The target was prephenate dehydrogenase from Gammaproteobacteria, possibly a single domain of it: MNDTQRQTVLAHLRDSLKAAYQQALDADTRLDALASENLAQFESVLKTGSGFTVEAVRFKPYVEELGQDLVALEASEAFAADLEPLARKLALLLQTLARFKATA

The starting binder was a nanobody (VHH): QLQLVETGGGLVKPGGSLRLSCVVSGFSVSKYEMAWVRQAPGKELEWVSSILSRIDAEYYEDSVKGRFTISTDNAKNTLYLQMSSLKPEDTAVYYCARGELDYNPPRGYKVHWGQGTQVTVSS

Residues are numbered sequentially along each chain, not by an antibody scheme. The target site comprised two helical stretches, Arg14 to Asp32 and Lys60 to Val71, and the loop from Glu55 to Arg58. At the start, the binder's CDR1 and CDR2 gathered around target Tyr21, while CDR3 reached the loop. All structures and binding outcomes here were predicted by computer, and none was measured.

## Candidate 1: position 57

The CDR2 mutation p.Ala57Asn scored below the starting design, which remained the parent sequence. Alanine had rested against target Lys18 and Tyr21. The variant could not be placed reliably, so crowding by the larger, polar amide was only an inference.

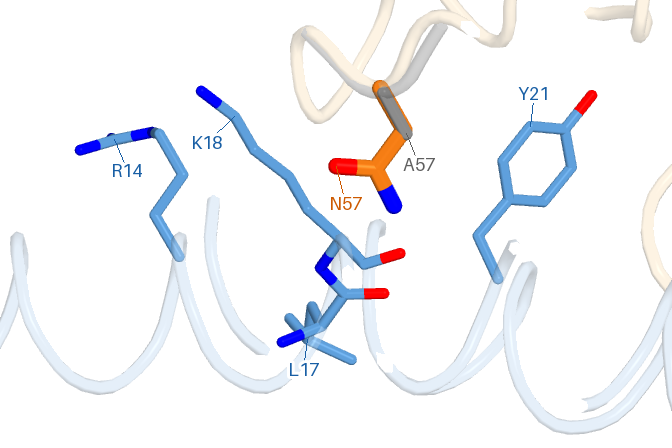
Mutation p.Ala57Asn overlaid on the parent pose, with the old side chain gray, the new one orange, and target Arg14, Leu17, Lys18 and Tyr21 blue. In every panel, a dashed line is a polar contact in that particular model; the description keeps to bonds found in a majority of the models.

## Candidate 2: position 55

With p.Ile55Thr, also in CDR2, predicted binding was weaker. Isoleucine had covered target Leu17 and Gly67, spanning the two helices. No dependable pose emerged, but the shorter, more polar threonine probably filled that nonpolar patch less well.

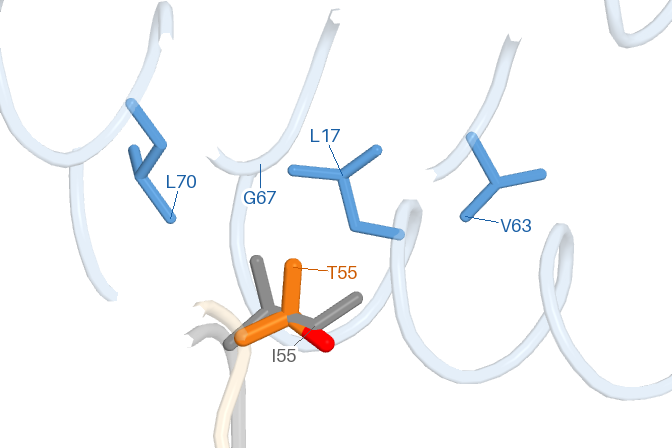
Mutation p.Ile55Thr overlaid on the parent pose, near target Leu17, Val63, Gly67 and Leu70.

## Candidate 3: positions 52 and 59

The CDR2 pair p.Leu52Phe + p.Tyr59Gln scored below the parent sequence. The leucine had contacted target Tyr21 and Glu64, and the tyrosine target Leu25. The new arrangement was uncertain, and either added bulk at 52 or the missing ring at 59 could have been responsible.

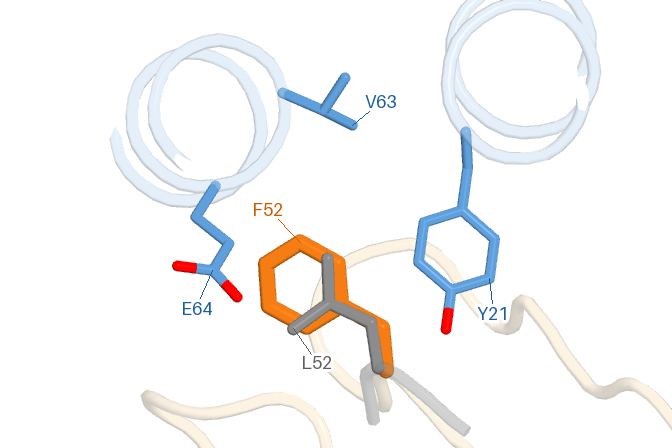
Mutation p.Leu52Phe beside target Tyr21, Val63 and Glu64.

## Candidate 4: positions 99 and 101

In CDR3, p.Gly99Val + p.Leu101Asn scored above the parent sequence, and both mutations were carried forward. Glycine had made no consistent contact, whereas valine grazed target Lys60. Leucine had only brushed target Glu64, while asparagine lay against it and formed a hydrogen bond.

Elsewhere, binder Tyr59 gained contact with target Tyr21, while binder Leu52 and Pro105 lost theirs with target Glu64 and Phe42, respectively. An amide plausibly suited the acidic neighbour better than leucine had, although neither mutation was tested alone.

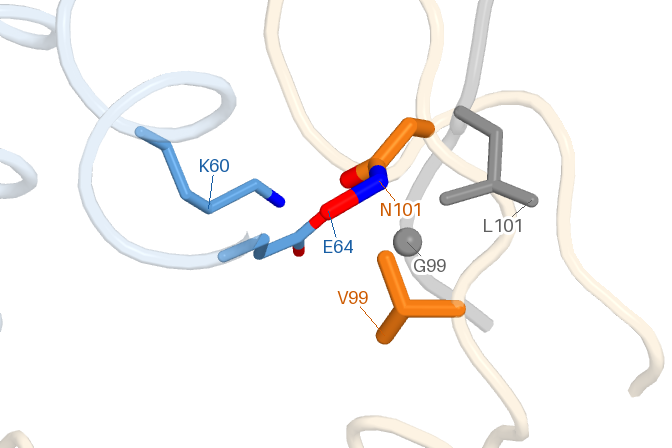
Mutations p.Gly99Val + p.Leu101Asn with target Lys60 and Glu64.

## Candidate 5: position 57

Predicted binding was far weaker with p.Ala57Phe. The variant had no reliable placement, but the result suggested that the space alanine occupied beside target Lys18 and Tyr21 was too tight for a large side chain, even a hydrophobic one.

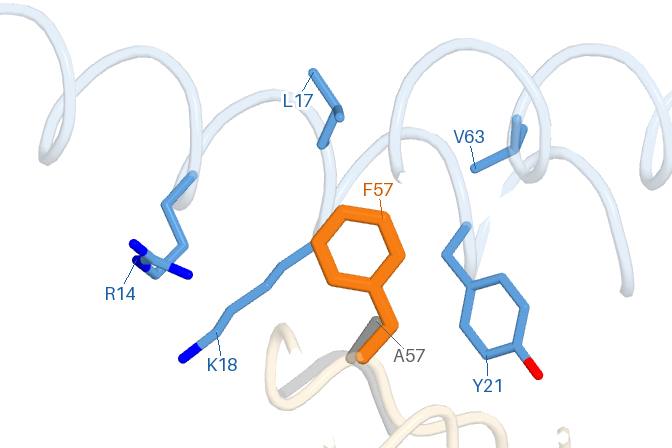
Mutation p.Ala57Phe among target Arg14, Leu17, Lys18, Tyr21 and Val63.

## Candidate 6: position 58

The candidate carrying p.Glu58Leu in CDR2 scored above the parent sequence and replaced it. Both side chains only skimmed target Tyr21 and Gln22, and binder Asn101 lost its hydrogen bond to target Glu64. The mutation removed a negative charge, but the contacts did not explain the gain.

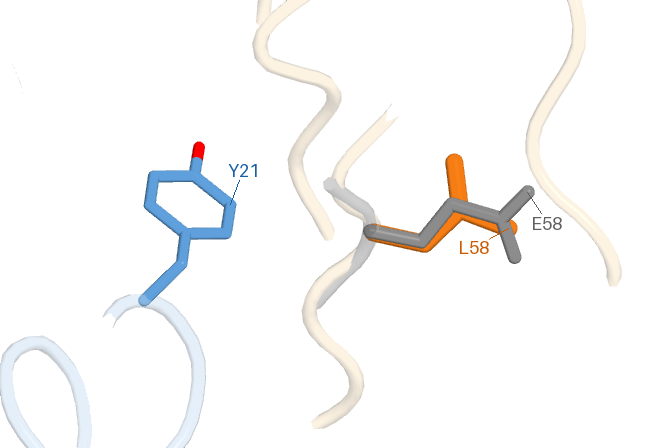
Mutation p.Glu58Leu near target Tyr21.

## Candidate 7: positions 33 and 101

Together, p.Glu33Ser + p.Asn101Asp scored far below the parent sequence. In CDR1, Glu33 had formed a hydrogen bond with target Tyr21 and a salt bridge with target Lys60, whereas serine made just a hydrogen bond to that lysine.

In CDR3, aspartate kept asparagine's contact with target Pro61 and formed its own salt bridge to target Lys60, but brought a negative charge close to target Glu64. The pose shifted, and binder Arg54 lost contact with target Gly67. Both the missing glutamate and charge repulsion may have contributed.

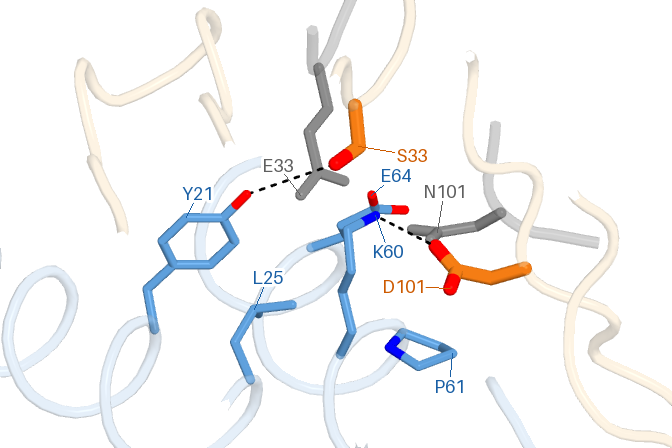
Mutations p.Glu33Ser + p.Asn101Asp with target Tyr21, Leu25, Lys60, Pro61 and Glu64.

## Candidate 8: position 54

Introducing p.Arg54Phe into CDR2 made predicted binding weaker. Arginine had formed a salt bridge with target Glu64 and stretched along target Gly67, Gln68 and Val71. Phenylalanine kept only the glycine contact. Binder Asn101 regained its hydrogen bond to target Glu64, while binder Tyr59 lost one to target Asp26. A rigid, neutral ring apparently could not replace arginine's reach and charge.

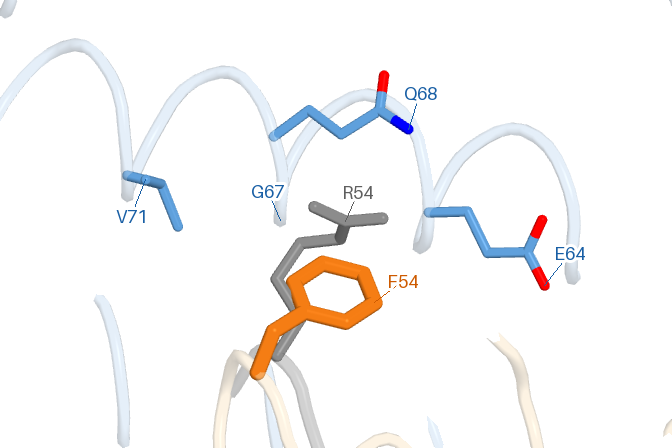
Mutation p.Arg54Phe beside target Glu64, Gly67, Gln68 and Val71.

## Candidate 9: position 33

The mutation p.Glu33Asp scored far below the parent sequence. Aspartate kept the charge but was one methylene shorter, perhaps too short to engage target Tyr21 and Lys60 together as glutamate had. The modelled complex was too uncertain to confirm this.

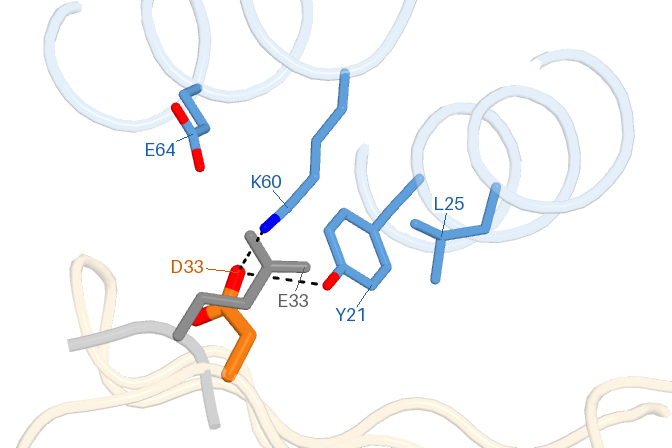
Mutation p.Glu33Asp with target Tyr21, Leu25, Lys60 and Glu64.

## Candidate 10: position 57

Applied to the updated parent sequence, p.Ala57Asn gave far weaker predicted binding. Again the pose was unresolved. The mutations accepted in the meantime had apparently made no room for an amide where alanine met target Lys18 and Tyr21.

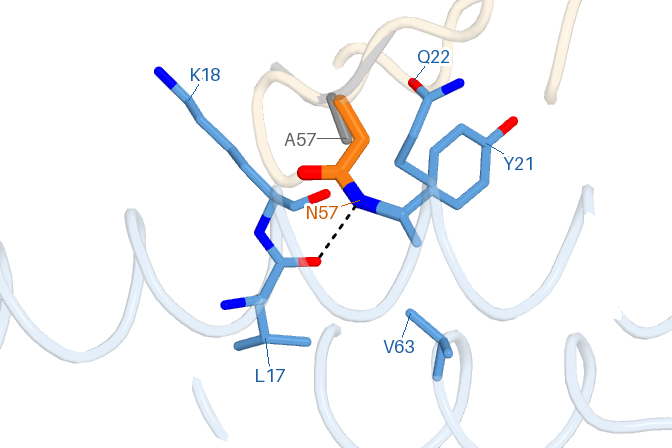
Mutation p.Ala57Asn among target Leu17, Lys18, Tyr21, Gln22 and Val63.

## Candidate 11: positions 59 and 109

The combination p.Tyr59Phe + p.Tyr109Trp scored far below the parent sequence. Binder Tyr59 had lain across target Tyr21, Gln22 and Leu25 and hydrogen-bonded to target Asp26. In CDR3, Tyr109 had contacted target Lys60 and hydrogen-bonded to target Asp28. Both replacements removed a hydroxyl, and tryptophan added bulk, but these effects could not be separated and no trustworthy pose was available.

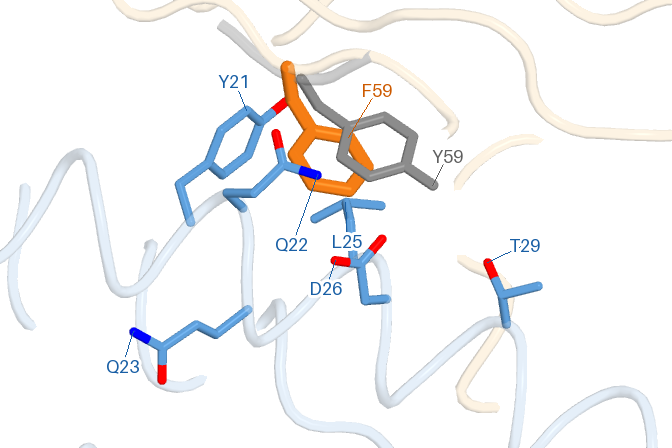
Mutation p.Tyr59Phe overlaid on the parent pose, near target Tyr21, Gln22, Leu25 and Asp26.

## Candidate 12: positions 101 and 106

With p.Asn101Phe + p.Pro106Phe in CDR3, predicted binding was far weaker. Asparagine had sat against target Pro61 and Glu64, and proline had lightly touched target Val57. The new contacts could not be established. The large rings might have crowded the interface, or losing proline might have altered the loop.

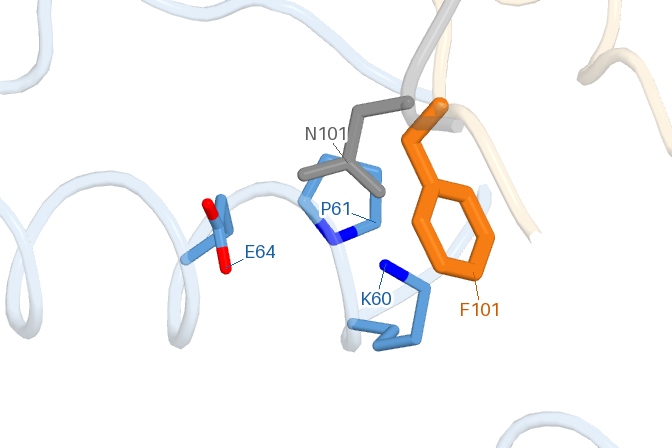
Mutation p.Asn101Phe overlaid on the parent pose, beside target Lys60, Pro61 and Glu64.

## Candidate 13: position 109

On its own, p.Tyr109Phe scored below the parent sequence. Tyrosine's hydrogen bond to target Asp28 and its contact with target Lys60 both disappeared, leaving phenylalanine without a consistent partner. Because only the hydroxyl differed, that group probably helped hold the ring at the interface.

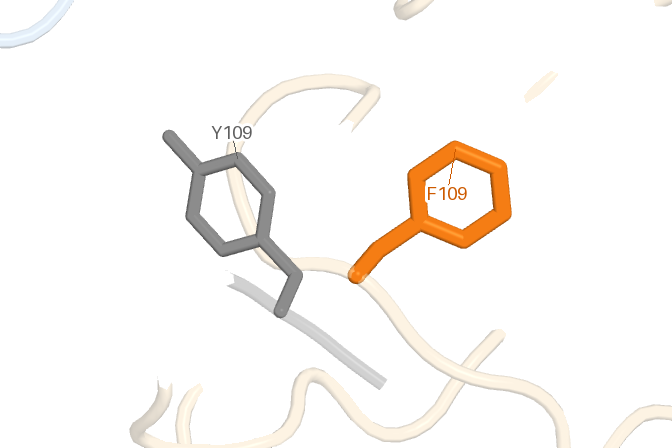
Mutation p.Tyr109Phe with the parent binder overlaid on the new pose and no target residue near enough to draw.

## Candidate 14: positions 33 and 55

Predicted binding was far weaker for p.Glu33Asp + p.Ile55Val. Both side chains became shorter, one where it had met target Tyr21 and Lys60, the other where it had met target Leu17 and Gly67. The binder's placement was unclear. Since the aspartate alone had already caused a large drop, little could be concluded about valine.

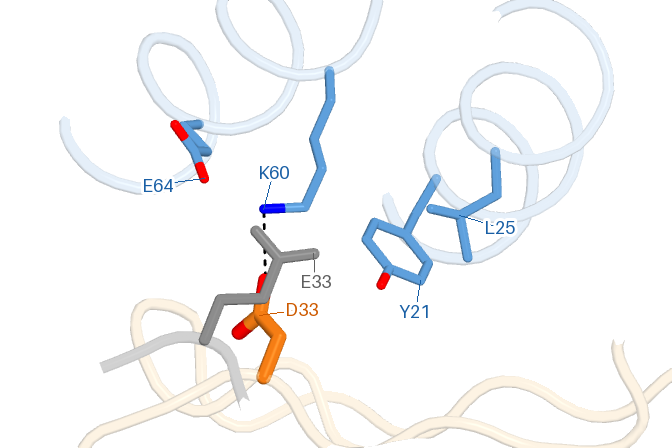
Mutation p.Glu33Asp near target Tyr21, Leu25, Lys60 and Glu64.

## Candidate 15: position 52

In CDR2, p.Leu52Lys scored far below the parent sequence. Leucine had nestled against target Tyr21 and Glu64. Lysine could in principle have paired with that glutamate, but no credible pose resulted. Putting a charge in place of leucine's nonpolar contact with the ring was probably too costly.

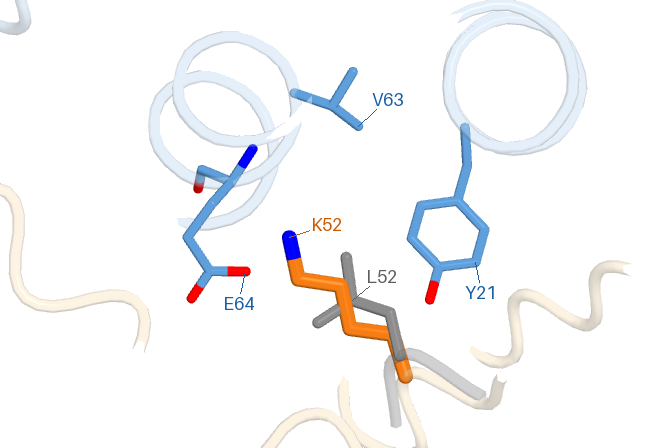
Mutation p.Leu52Lys overlaid on the parent pose, with target Tyr21, Val63 and Glu64.

## Candidate 16: position 33

The mutation p.Glu33Met left predicted binding far weaker. Methionine offered length but lacked the carboxylate that had bonded to target Tyr21 and Lys60, and its pose was uncertain. Read alongside the aspartate result, this suggested that the position needed both reach and charge.

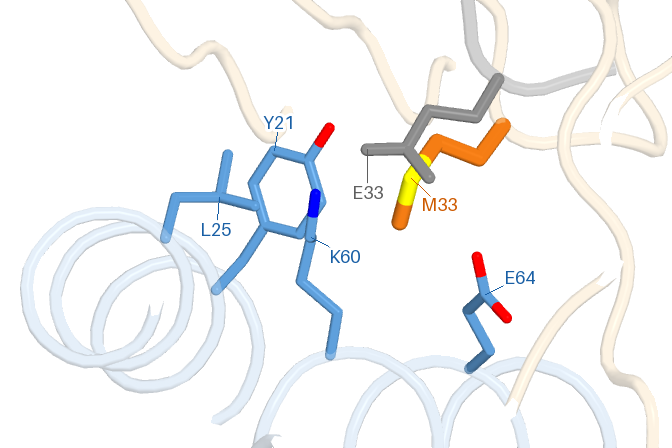
Mutation p.Glu33Met beside target Tyr21, Leu25, Lys60 and Glu64.

## Candidate 17: position 105

In CDR3, p.Pro105Ser scored far above the parent sequence and was kept. Neither the parent's proline nor the serine made a lasting target contact, but their neighbours changed. Binder Pro106 gained a hydrogen bond from its backbone to that of target Val57, binder Arg107 settled against target Arg58, and binder Tyr109 reached target Pro61.

Binder Tyr59, meanwhile, lost its hydrogen bond to target Asp26. Proline restricts backbone geometry, so replacing it may have let CDR3 fit the target loop more closely.

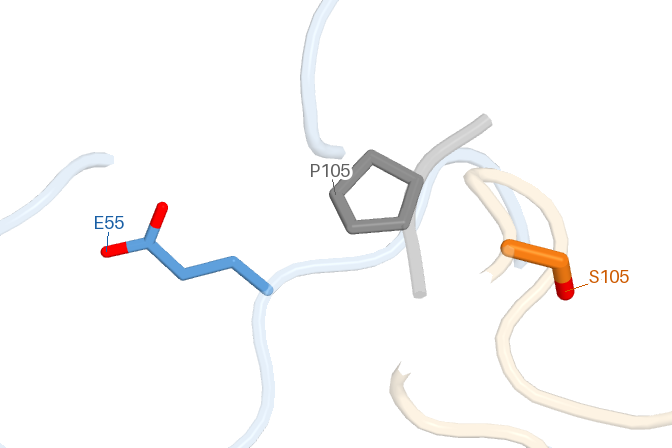
Mutation p.Pro105Ser near target Glu55.

## The resulting design

The best design carried p.Glu58Leu + p.Gly99Val + p.Leu101Asn + p.Pro105Ser. It scored far above the start and had a confidently predicted interface.

Its sequence was: QLQLVETGGGLVKPGGSLRLSCVVSGFSVSKYEMAWVRQAPGKELEWVSSILSRIDALYYEDSVKGRFTISTDNAKNTLYLQMSSLKPEDTAVYYCARVENDYNSPRGYKVHWGQGTQVTVSS

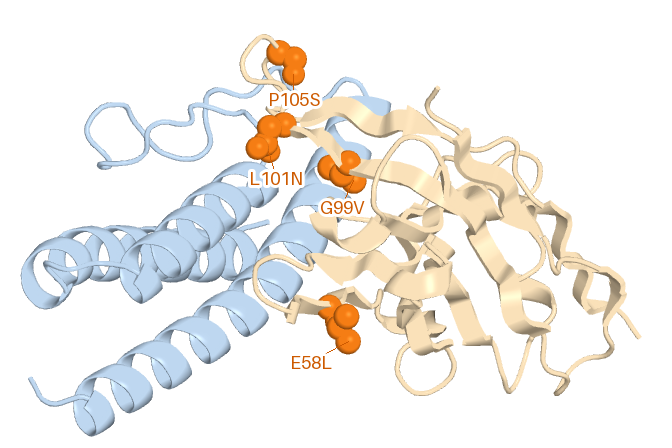
The final complex, with the target pale blue, the binder pale orange and the side chains that differ from the start as orange spheres.

The predictions favored a binder built around target Tyr21 and Lys60. Binder Glu33 engaged both with a long acidic side chain, and binder Ser50 added a hydrogen bond to the tyrosine. In the rest of CDR2, they favored aliphatic Leu52 and Ile55, a small Ala57, an aromatic Tyr59, and a long, positive Arg54 facing target Glu64. Leucine was preferred to glutamate at binder position 58 for unclear reasons.

In CDR3, the predictions favored Val99 and Asn101 as a pair, tyrosine at 109, and serine over proline at 105, with Pro106 and Arg107 meeting the target loop. They argued against shortening or neutralizing the binder's Glu33, enlarging its Ala57, putting lysine at 52 or threonine at 55, and exchanging its Arg54 or Tyr109 for phenylalanine.